The target was the phage gp6-like head-tail connector protein from an uncultured archaeon.

Target sequence: MATIFNTPQDVERAIAVIEWSRQYMEMNQAHISKIEYVQASLLLLRRAAGTTADLPEDRAQLVASTLKNCIKFHDLNSAEPIDPAWVSSLPALQGVRADWF

Starting minibinder sequence: MSYDELREEVQELIASLILEMKENGDFSPEEAAELVRFRFRGKSYEESLSNLRGAFESAGGTPDEEIIEAIVREVFN

Predicted starting complex, target first:
């Protein structure tokens, strides 16, 4: 089991970030597989809402990769970047590749 | 990562998640349909059944026709 998030509020915030990216990707005809990765991560996080989302290692890696790519995608497509202090508070993202974009 | 490599990874991931939901007894056709909905755009009902069967077989799972039909029915709902 692995933990990316410090609080249940981090999980809720991650859901919001990933959902924003999903909606934007769908409107802008992003590659289907990226949308599907995003949907898989949302399923895992929504089922873990109210917790810190302790996941098996492979699922934690999926969620971490999705979140980091969605943060990058948001920053490329929005005038308001995701709060860097929040992103820095999640050290499990530090070694994660964000190479979708 | 190329789109072809990403496509194969995601197919295996989706199948494994659905098989986990089945094995754990918490299968939801609505949640499973959201995982596959975009992949089945523009395909017939029968093509979608066939493709989903293949995805399960590729992931090393045993296809369950009742689950496959429930998912595809939800996609076409």

All structures and changes in binding described here were predicted by computer, and none was measured experimentally.

## Mutant 1: L6M+F38Y

Binder Leu6, in helix 1, lay against target Ser33 and Tyr37, while Phe38, in helix 2, touched target Glu26, Ile32 and Ile35. The pair of edits was predicted to be advantageous and entered the parent sequence. Met6 additionally reached target Lys34 and Trp100, and Tyr38 left Ile32 but hydrogen-bonded to target Glu26 and Gln39. Either the longer side chain or the new hydroxyl could have helped.

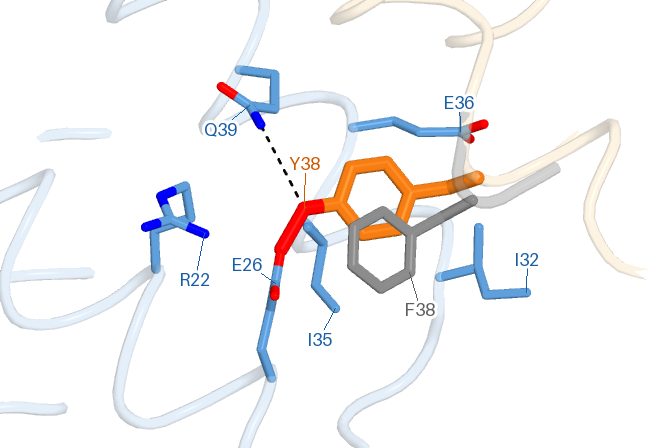
F38Y near target Glu26, Ile35 and Gln39, with the old side chain gray, the new one orange and target residues blue. Dashes in these pictures mark polar contacts in a single prediction; the text follows the consensus of the predictions, so the two can differ.

## Mutant 2: S16F+L17F

In binder helix 1, Ser16 hydrogen-bonded to target Arg59, and Leu17 contacted target Ala40, Leu44 and Arg59. The mutant ranked lower than the parent sequence. Phe16 touched Arg59 without a hydrogen bond, and Phe17 shifted to target Leu43. Adjacent aromatic rings may have been too bulky here.

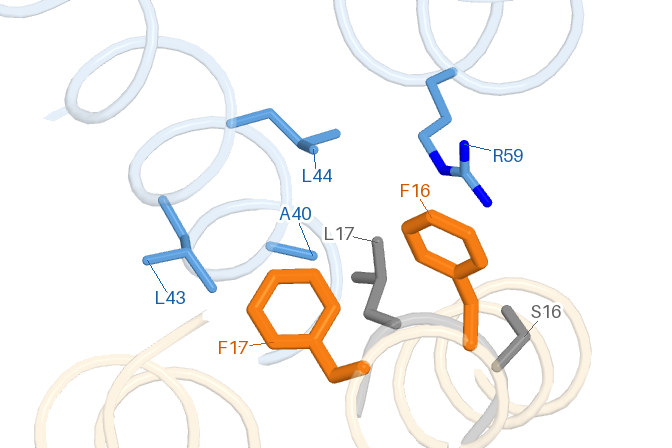
S16F and L17F with target Ala40, Leu43, Leu44 and Arg59.

## Mutant 3: E34N+L35W

In binder helix 2, Glu34 only grazed target Gln39, whereas Leu35 rested on target Gln39, Ala40 and Leu43. Predicted affinity fell. Asn34 made no lasting contact, Trp35 kept only Leu43, and binder Val10 and Leu13 lost some of their packing. The large indole may have displaced the binder, although its effect was not isolated.

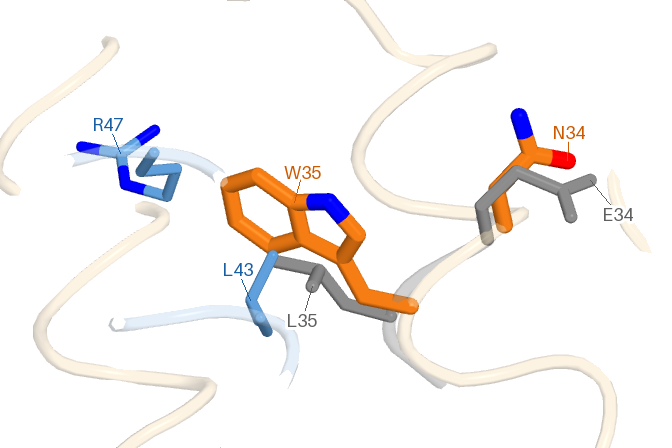
E34N and L35W near target Leu43 and Arg47, with the old binder superposed on the new pose.

## Mutant 4: S16E+L35M

These edits replaced binder Ser16, the hydrogen-bond partner of target Arg59, and Leu35, which covered target Gln39, Ala40 and Leu43. By the model, this mutant was less likely to bind. Glu16 formed a salt bridge with Arg59 but approached the like-charged target Asp58, and Met35 retained only Leu43. Repulsion, poorer packing or both may have outweighed the new bridge.

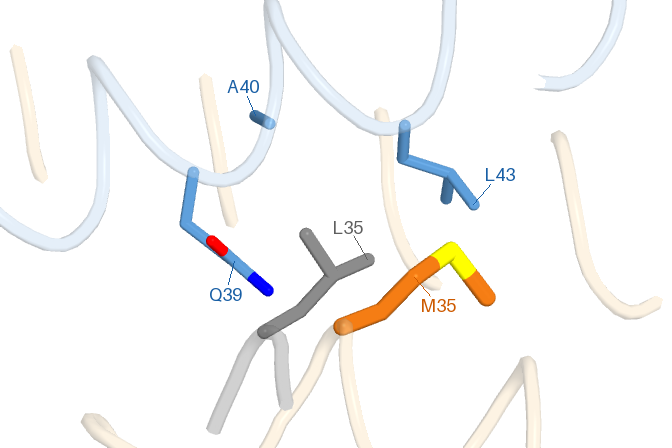
L35M with target Gln39, Ala40 and Leu43.

## Mutant 5: E20D+M21F

Late in binder helix 1, Glu20 formed a salt bridge with target Arg59, and Met21 lay against target Leu43 and Arg47. The combination was predicted to be severely damaging. Asp20 and Phe21 kept those same partners, and only the contact of binder Leu17 with target Ala40 disappeared, so the contacts did little to explain so large a drop.

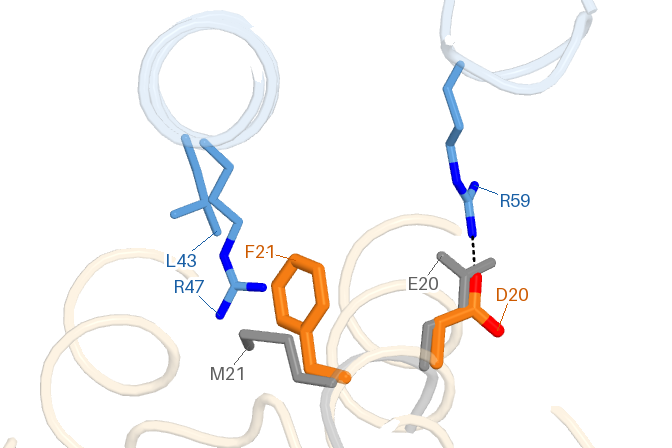
E20D and M21F with target Leu43, Arg47 and Arg59.

## Mutant 6: M21I

Binder Met21, which bridged target Leu43 and Arg47, was replaced alone. Predicted affinity fell sharply. Ile21 touched Leu43 but no longer reached Arg47. Since the phenylalanine mutant had kept both contacts and also fared poorly, the site may have needed methionine's flexible, unbranched shape as well as its hydrophobicity.

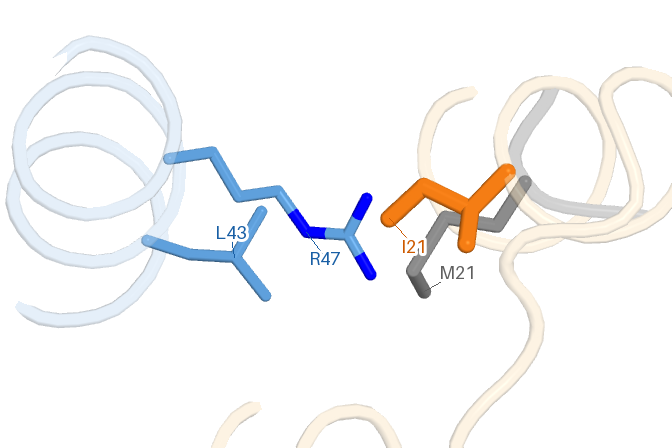
M21I beside target Leu43 and Arg47.

## Mutant 7: E8R+T62E

Neither binder Glu8, in helix 1, nor Thr62, in a loop, touched the target consistently. The edits were predicted to be tolerated, with no gain, and were not retained. Arg8 and Glu62 also stayed clear of the target, which probably explained why the altered charges mattered little.

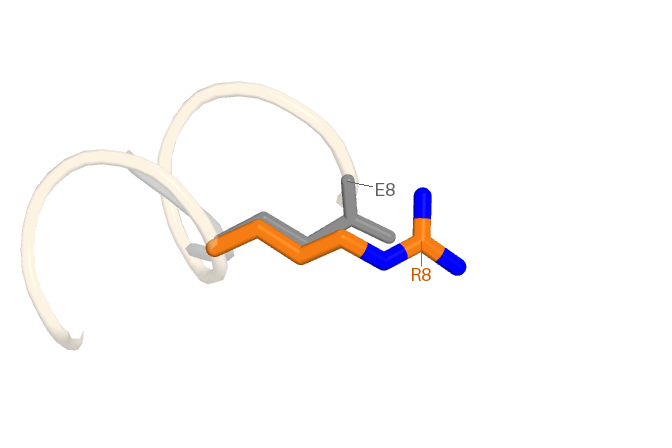
E8R, with no target residue close enough to be drawn.

## Mutant 8: L13N+I14L

Midway along binder helix 1, Leu13 sat against target Tyr37, Ala40 and Leu62, and Ile14 touched target Glu36. The mutant ranked far lower, and the model could not place it reliably on the target. A polar amide facing a hydrophobic patch was the likelier cause, but the milder edit at position 14 could also have contributed.

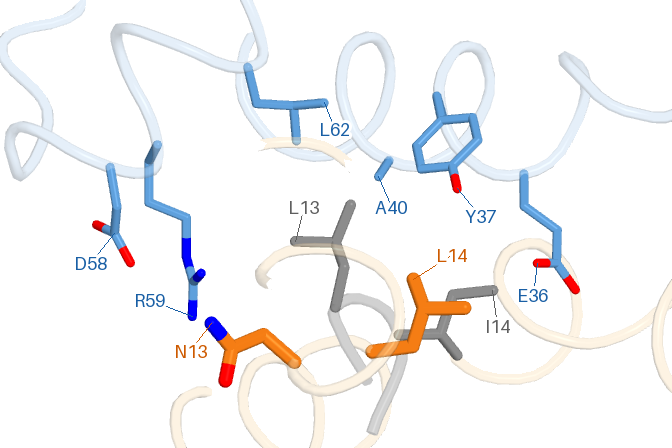
L13N and I14L with target Glu36, Tyr37, Ala40, Arg59 and Leu62.

## Mutant 9: E20D

Binder Glu20, the salt-bridge partner of target Arg59, was shortened by itself. Predicted affinity was essentially unchanged, and the parent sequence kept glutamate. Asp20 preserved the bridge, suggesting that charge mattered more than length. This pointed to M21F, alone or in combination, as the source of the loss in mutant 5.

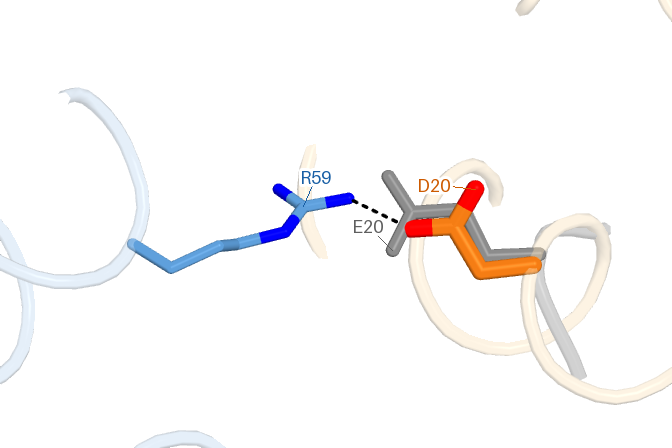
E20D opposite target Arg59.

## Mutant 10: M6L+L17I

Binder Met6, which touched target Ser33, Lys34, Tyr37 and Trp100, reverted to leucine, and Leu17, which contacted target Ala40, Leu44 and Arg59, became isoleucine. Together the edits were expected to hurt binding. Leu6 lost Lys34 and Trp100, and Ile17 retained only Arg59. Reduced packing at either site could have been responsible.

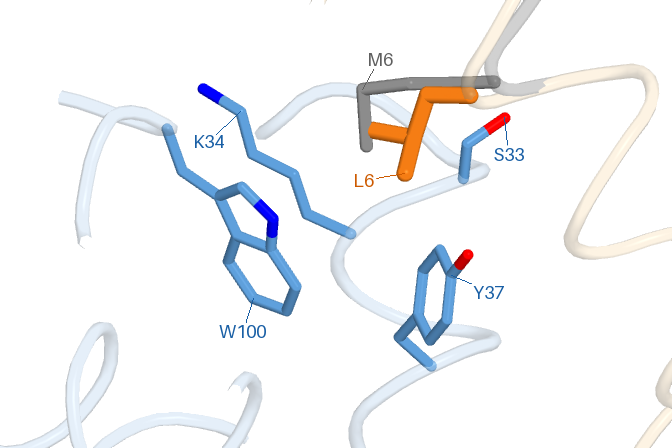
M6L with target Ser33, Lys34, Tyr37 and Trp100.

## Mutant 11: S28W+E34Y

Binder Ser28, in the loop before helix 2, brushed target Arg47, and Glu34 was similarly marginal to target Gln39. The model judged this mutant much less likely to bind. Trp28 remained peripheral, while Tyr34 leaned on Gln39 and hydrogen-bonded to target Arg22. Binder Tyr38 lost its hydrogen bond to Gln39, but these modest shifts did not account for the size of the decline.

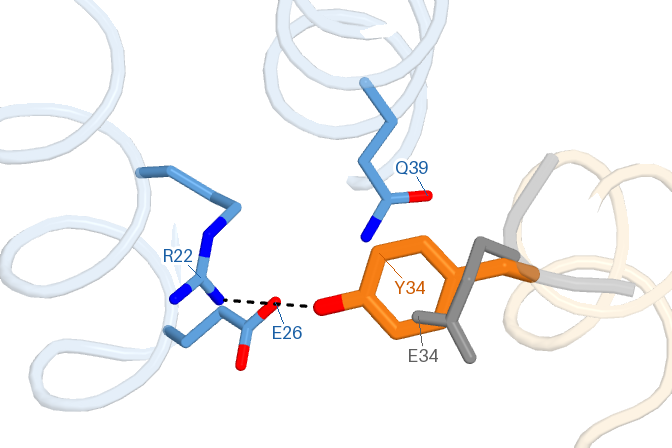
E34Y with target Arg22, Glu26 and Gln39.

## Mutant 12: L13D+M21E

Acidic residues replaced binder Leu13, which faced target Tyr37, Ala40 and Leu62, and Met21, which faced target Leu43 and Arg47. The edits were predicted to be highly damaging, and no dependable binding arrangement emerged. Burying carboxylates against nonpolar surfaces is costly, and the nearby Arg47 apparently offered too little compensation.

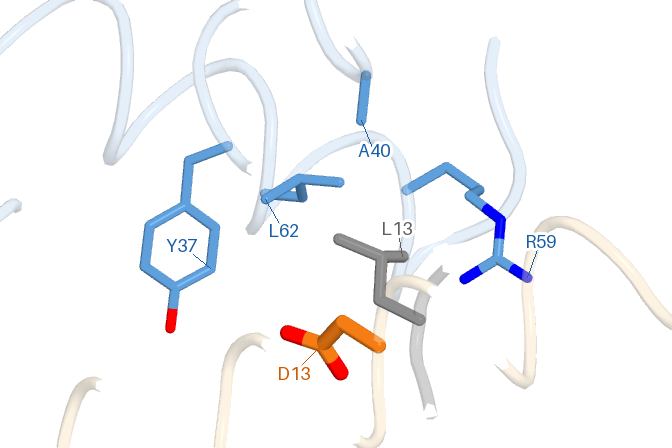
L13D with target Tyr37, Ala40, Arg59 and Leu62.

## Mutant 13: Y3D+N24R

At opposite ends of binder helix 1, Tyr3 touched target His31 and Asn24 had no regular partner. Predicted affinity rose, and this mutant became the parent sequence. Asp3 stayed against His31, but Arg24 came near the like-charged target Arg47, and binder Met6 lost target Lys34 and Trp100. The contacts therefore did not explain the gain. One possibility was helix stabilization, since acidic residues suit a helix's beginning and basic ones its end.

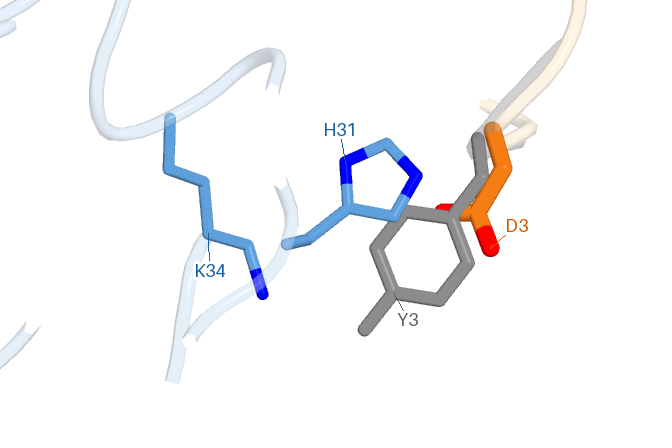
Y3D near target His31 and Lys34.

## Mutant 14: F76H

Binder Phe76, in helix 4, made no persistent contact with the target. The edit was expected to help and was carried forward. His76 also lay outside the interface, so any effect was presumably indirect. Binder Arg39 gained contact with target Ile32 and a hydrogen bond to Ser33. Binder Tyr38 also reached Ile32 while losing its hydrogen bonds to target Glu26 and Gln39, suggesting that those bonds were dispensable.

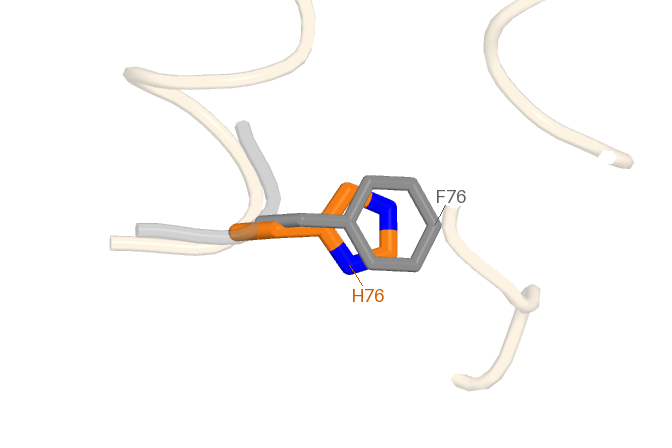
F76H, with no target residue near enough to be shown.

## Mutant 15: R39V

Binder Arg39, in helix 2, touched target Ile32, hydrogen-bonded to Ser33 and formed a salt bridge with Glu36. With valine in its place, the design ranked far below the parent sequence. Val39 merely rested against Glu36. The site probably required arginine's reach and positive charge, neither of which valine could supply.

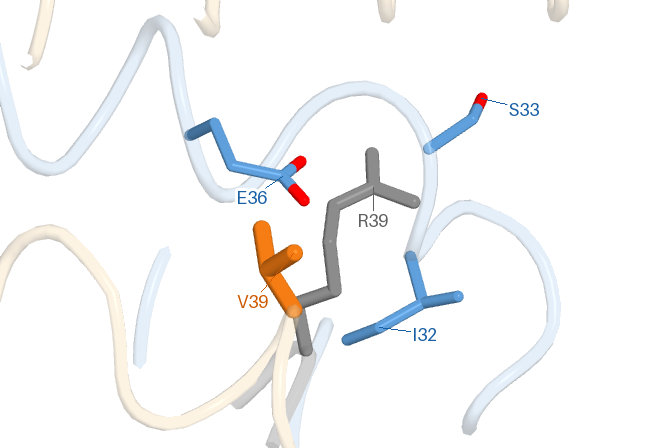
R39V with target Ile32, Ser33 and Glu36.

## Mutant 16: E34Q

Binder Glu34, in glancing contact with target Gln39, was exchanged for its neutral amide. The edit was predicted to be tolerated but brought no advantage and was dropped. Gln34 was equally peripheral, so the negative charge seemed unimportant here.

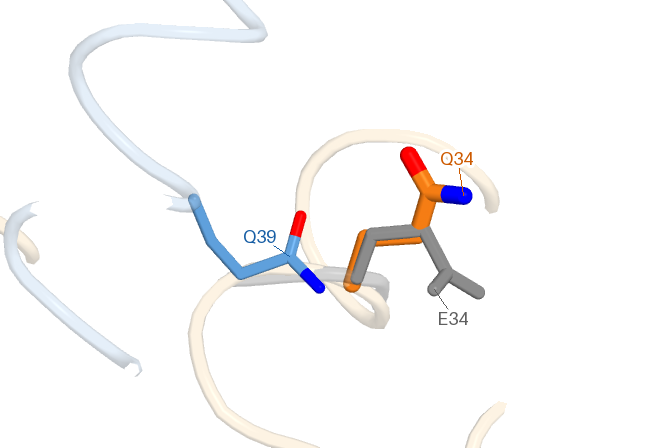
E34Q beside target Gln39.

## Mutant 17: L13D+L17F

Binder Leu13 contacted target Tyr37, Ala40 and Leu62, and Leu17, one turn along, touched target Ala40 and Arg59. Predicted affinity dropped steeply. Asp13 hydrogen-bonded to Tyr37 but lost Ala40 and Leu62, while Phe17 lay against target Ala40, Leu44 and Leu62. Binder Ser16 and Glu20 lost their bonds to Arg59, and Glu9 its hydrogen bond to Tyr37. Helix 1 appeared to have shifted, consistent with a need for nonpolar packing at position 13, though that position was never edited alone.

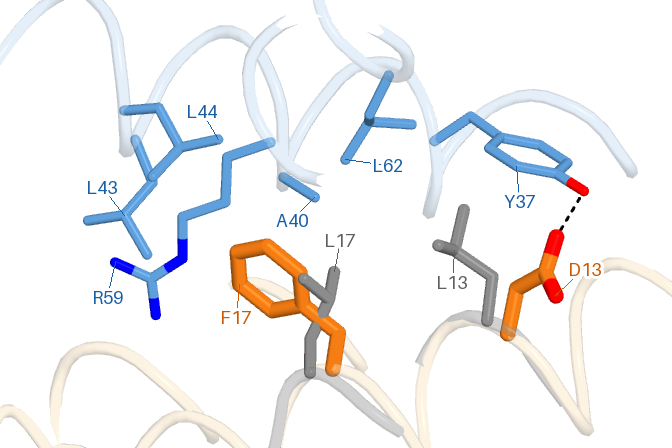
L13D and L17F with target Tyr37, Ala40, Leu44, Arg59 and Leu62, the old binder overlaid on the new pose.

## Mutant 18: E20R

This edit reversed the charge of binder Glu20, which paired with target Arg59. The resulting design was far less likely to bind, by the model. Arg20 found no stable partner, and binder Tyr38 and Arg39 lost target Ile32. Given that aspartate had been tolerated, the loss of a negative charge opposite Arg59, perhaps compounded by repulsion, was the probable cause.

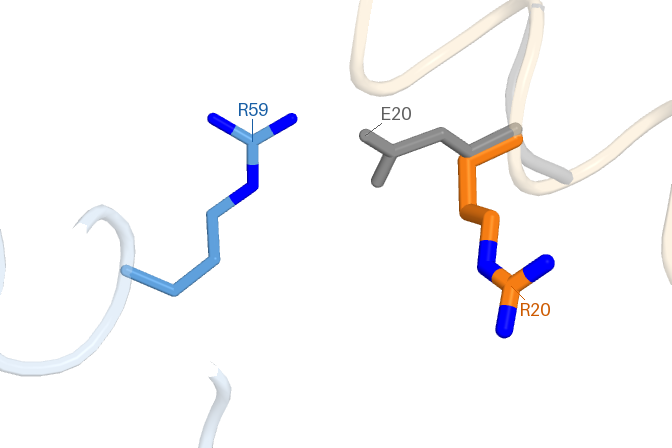
E20R opposite target Arg59.

## Mutant 19: R39G

Glycine replaced binder Arg39, removing the side chain that engaged target Ile32, Ser33 and Glu36. The edit was expected to hurt binding badly. Gly39 made only a backbone hydrogen bond to Glu36. Binder Arg7 took over the Ile32 contact and the Glu36 salt bridge, evidently without making up the loss. As with valine, this suggested that the long, basic side chain was needed at position 39 itself, and glycine may also have weakened the helix.

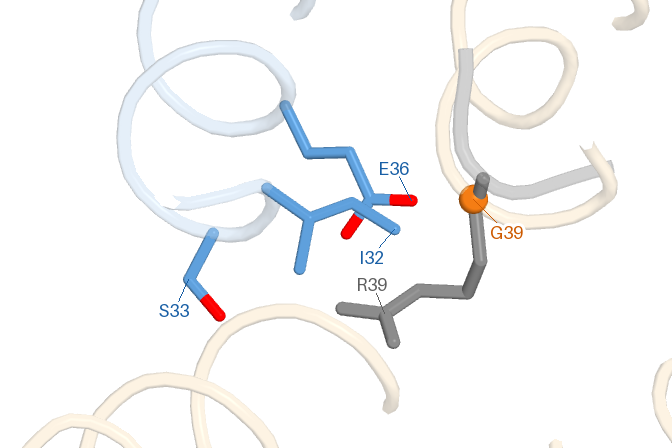
R39G with target Ile32, Ser33 and Glu36.

## Final design and target preferences

The best design was mutant 14, carrying Y3D+L6M+N24R+F38Y+F76H. It ranked far higher than the starting minibinder, and its interface was modelled with confidence.

Final sequence: MSDDEMREEVQELIASLILEMKERGDFSPEEAAELVRYRFRGKSYEESLSNLRGAFESAGGTPDEEIIEAIVREVHN

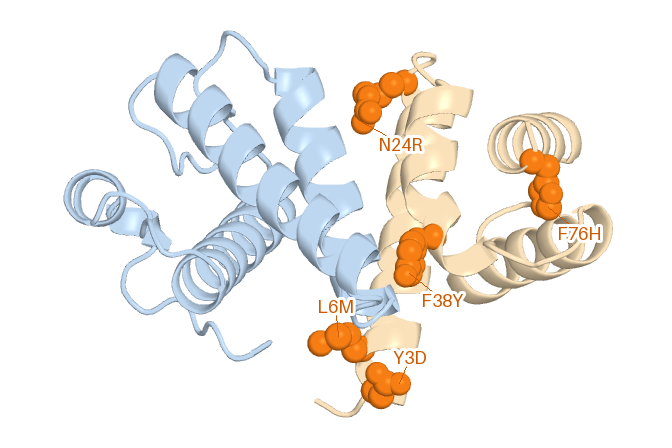
The final complex, with the target pale blue, the binder pale orange and side chains that differ from the start shown as orange spheres.

The predictions favored a nonpolar center on binder helices 1 and 2, set against target Tyr37, Ala40, Leu43 and Leu62. Leucine was preferred at binder positions 13, 17 and 35, although the alternatives were tested only in paired edits, and flexible methionine was preferred at 21. Met6 and Val10 extended this surface over target Ser33 and Tyr37, while the ring of Tyr38 covered target Glu26, Ile32 and Ile35.

Around that center, the model favored complementary charges: an acid at binder position 20 for target Arg59, and arginine at 39 for target Glu36. Small, polar Ser16 also bonded to Arg59. Binder Glu9 bonded to target Tyr37, and Asp26 and Glu31 paired with target Arg47, but these residues were never varied. At the edge, the best design placed Asp3 against target His31, while positions 8 and 62 accepted new charges and position 34 accepted glutamine.

The predictions argued against polar residues at binder position 13, aromatic or beta-branched replacements at 17 and 21, extra bulk at 35, a positive charge at 20 and a short side chain at 39. They favored keeping the central packing and its flanking salt bridges intact, with the gains coming from edits at the rim of the interface or beyond it.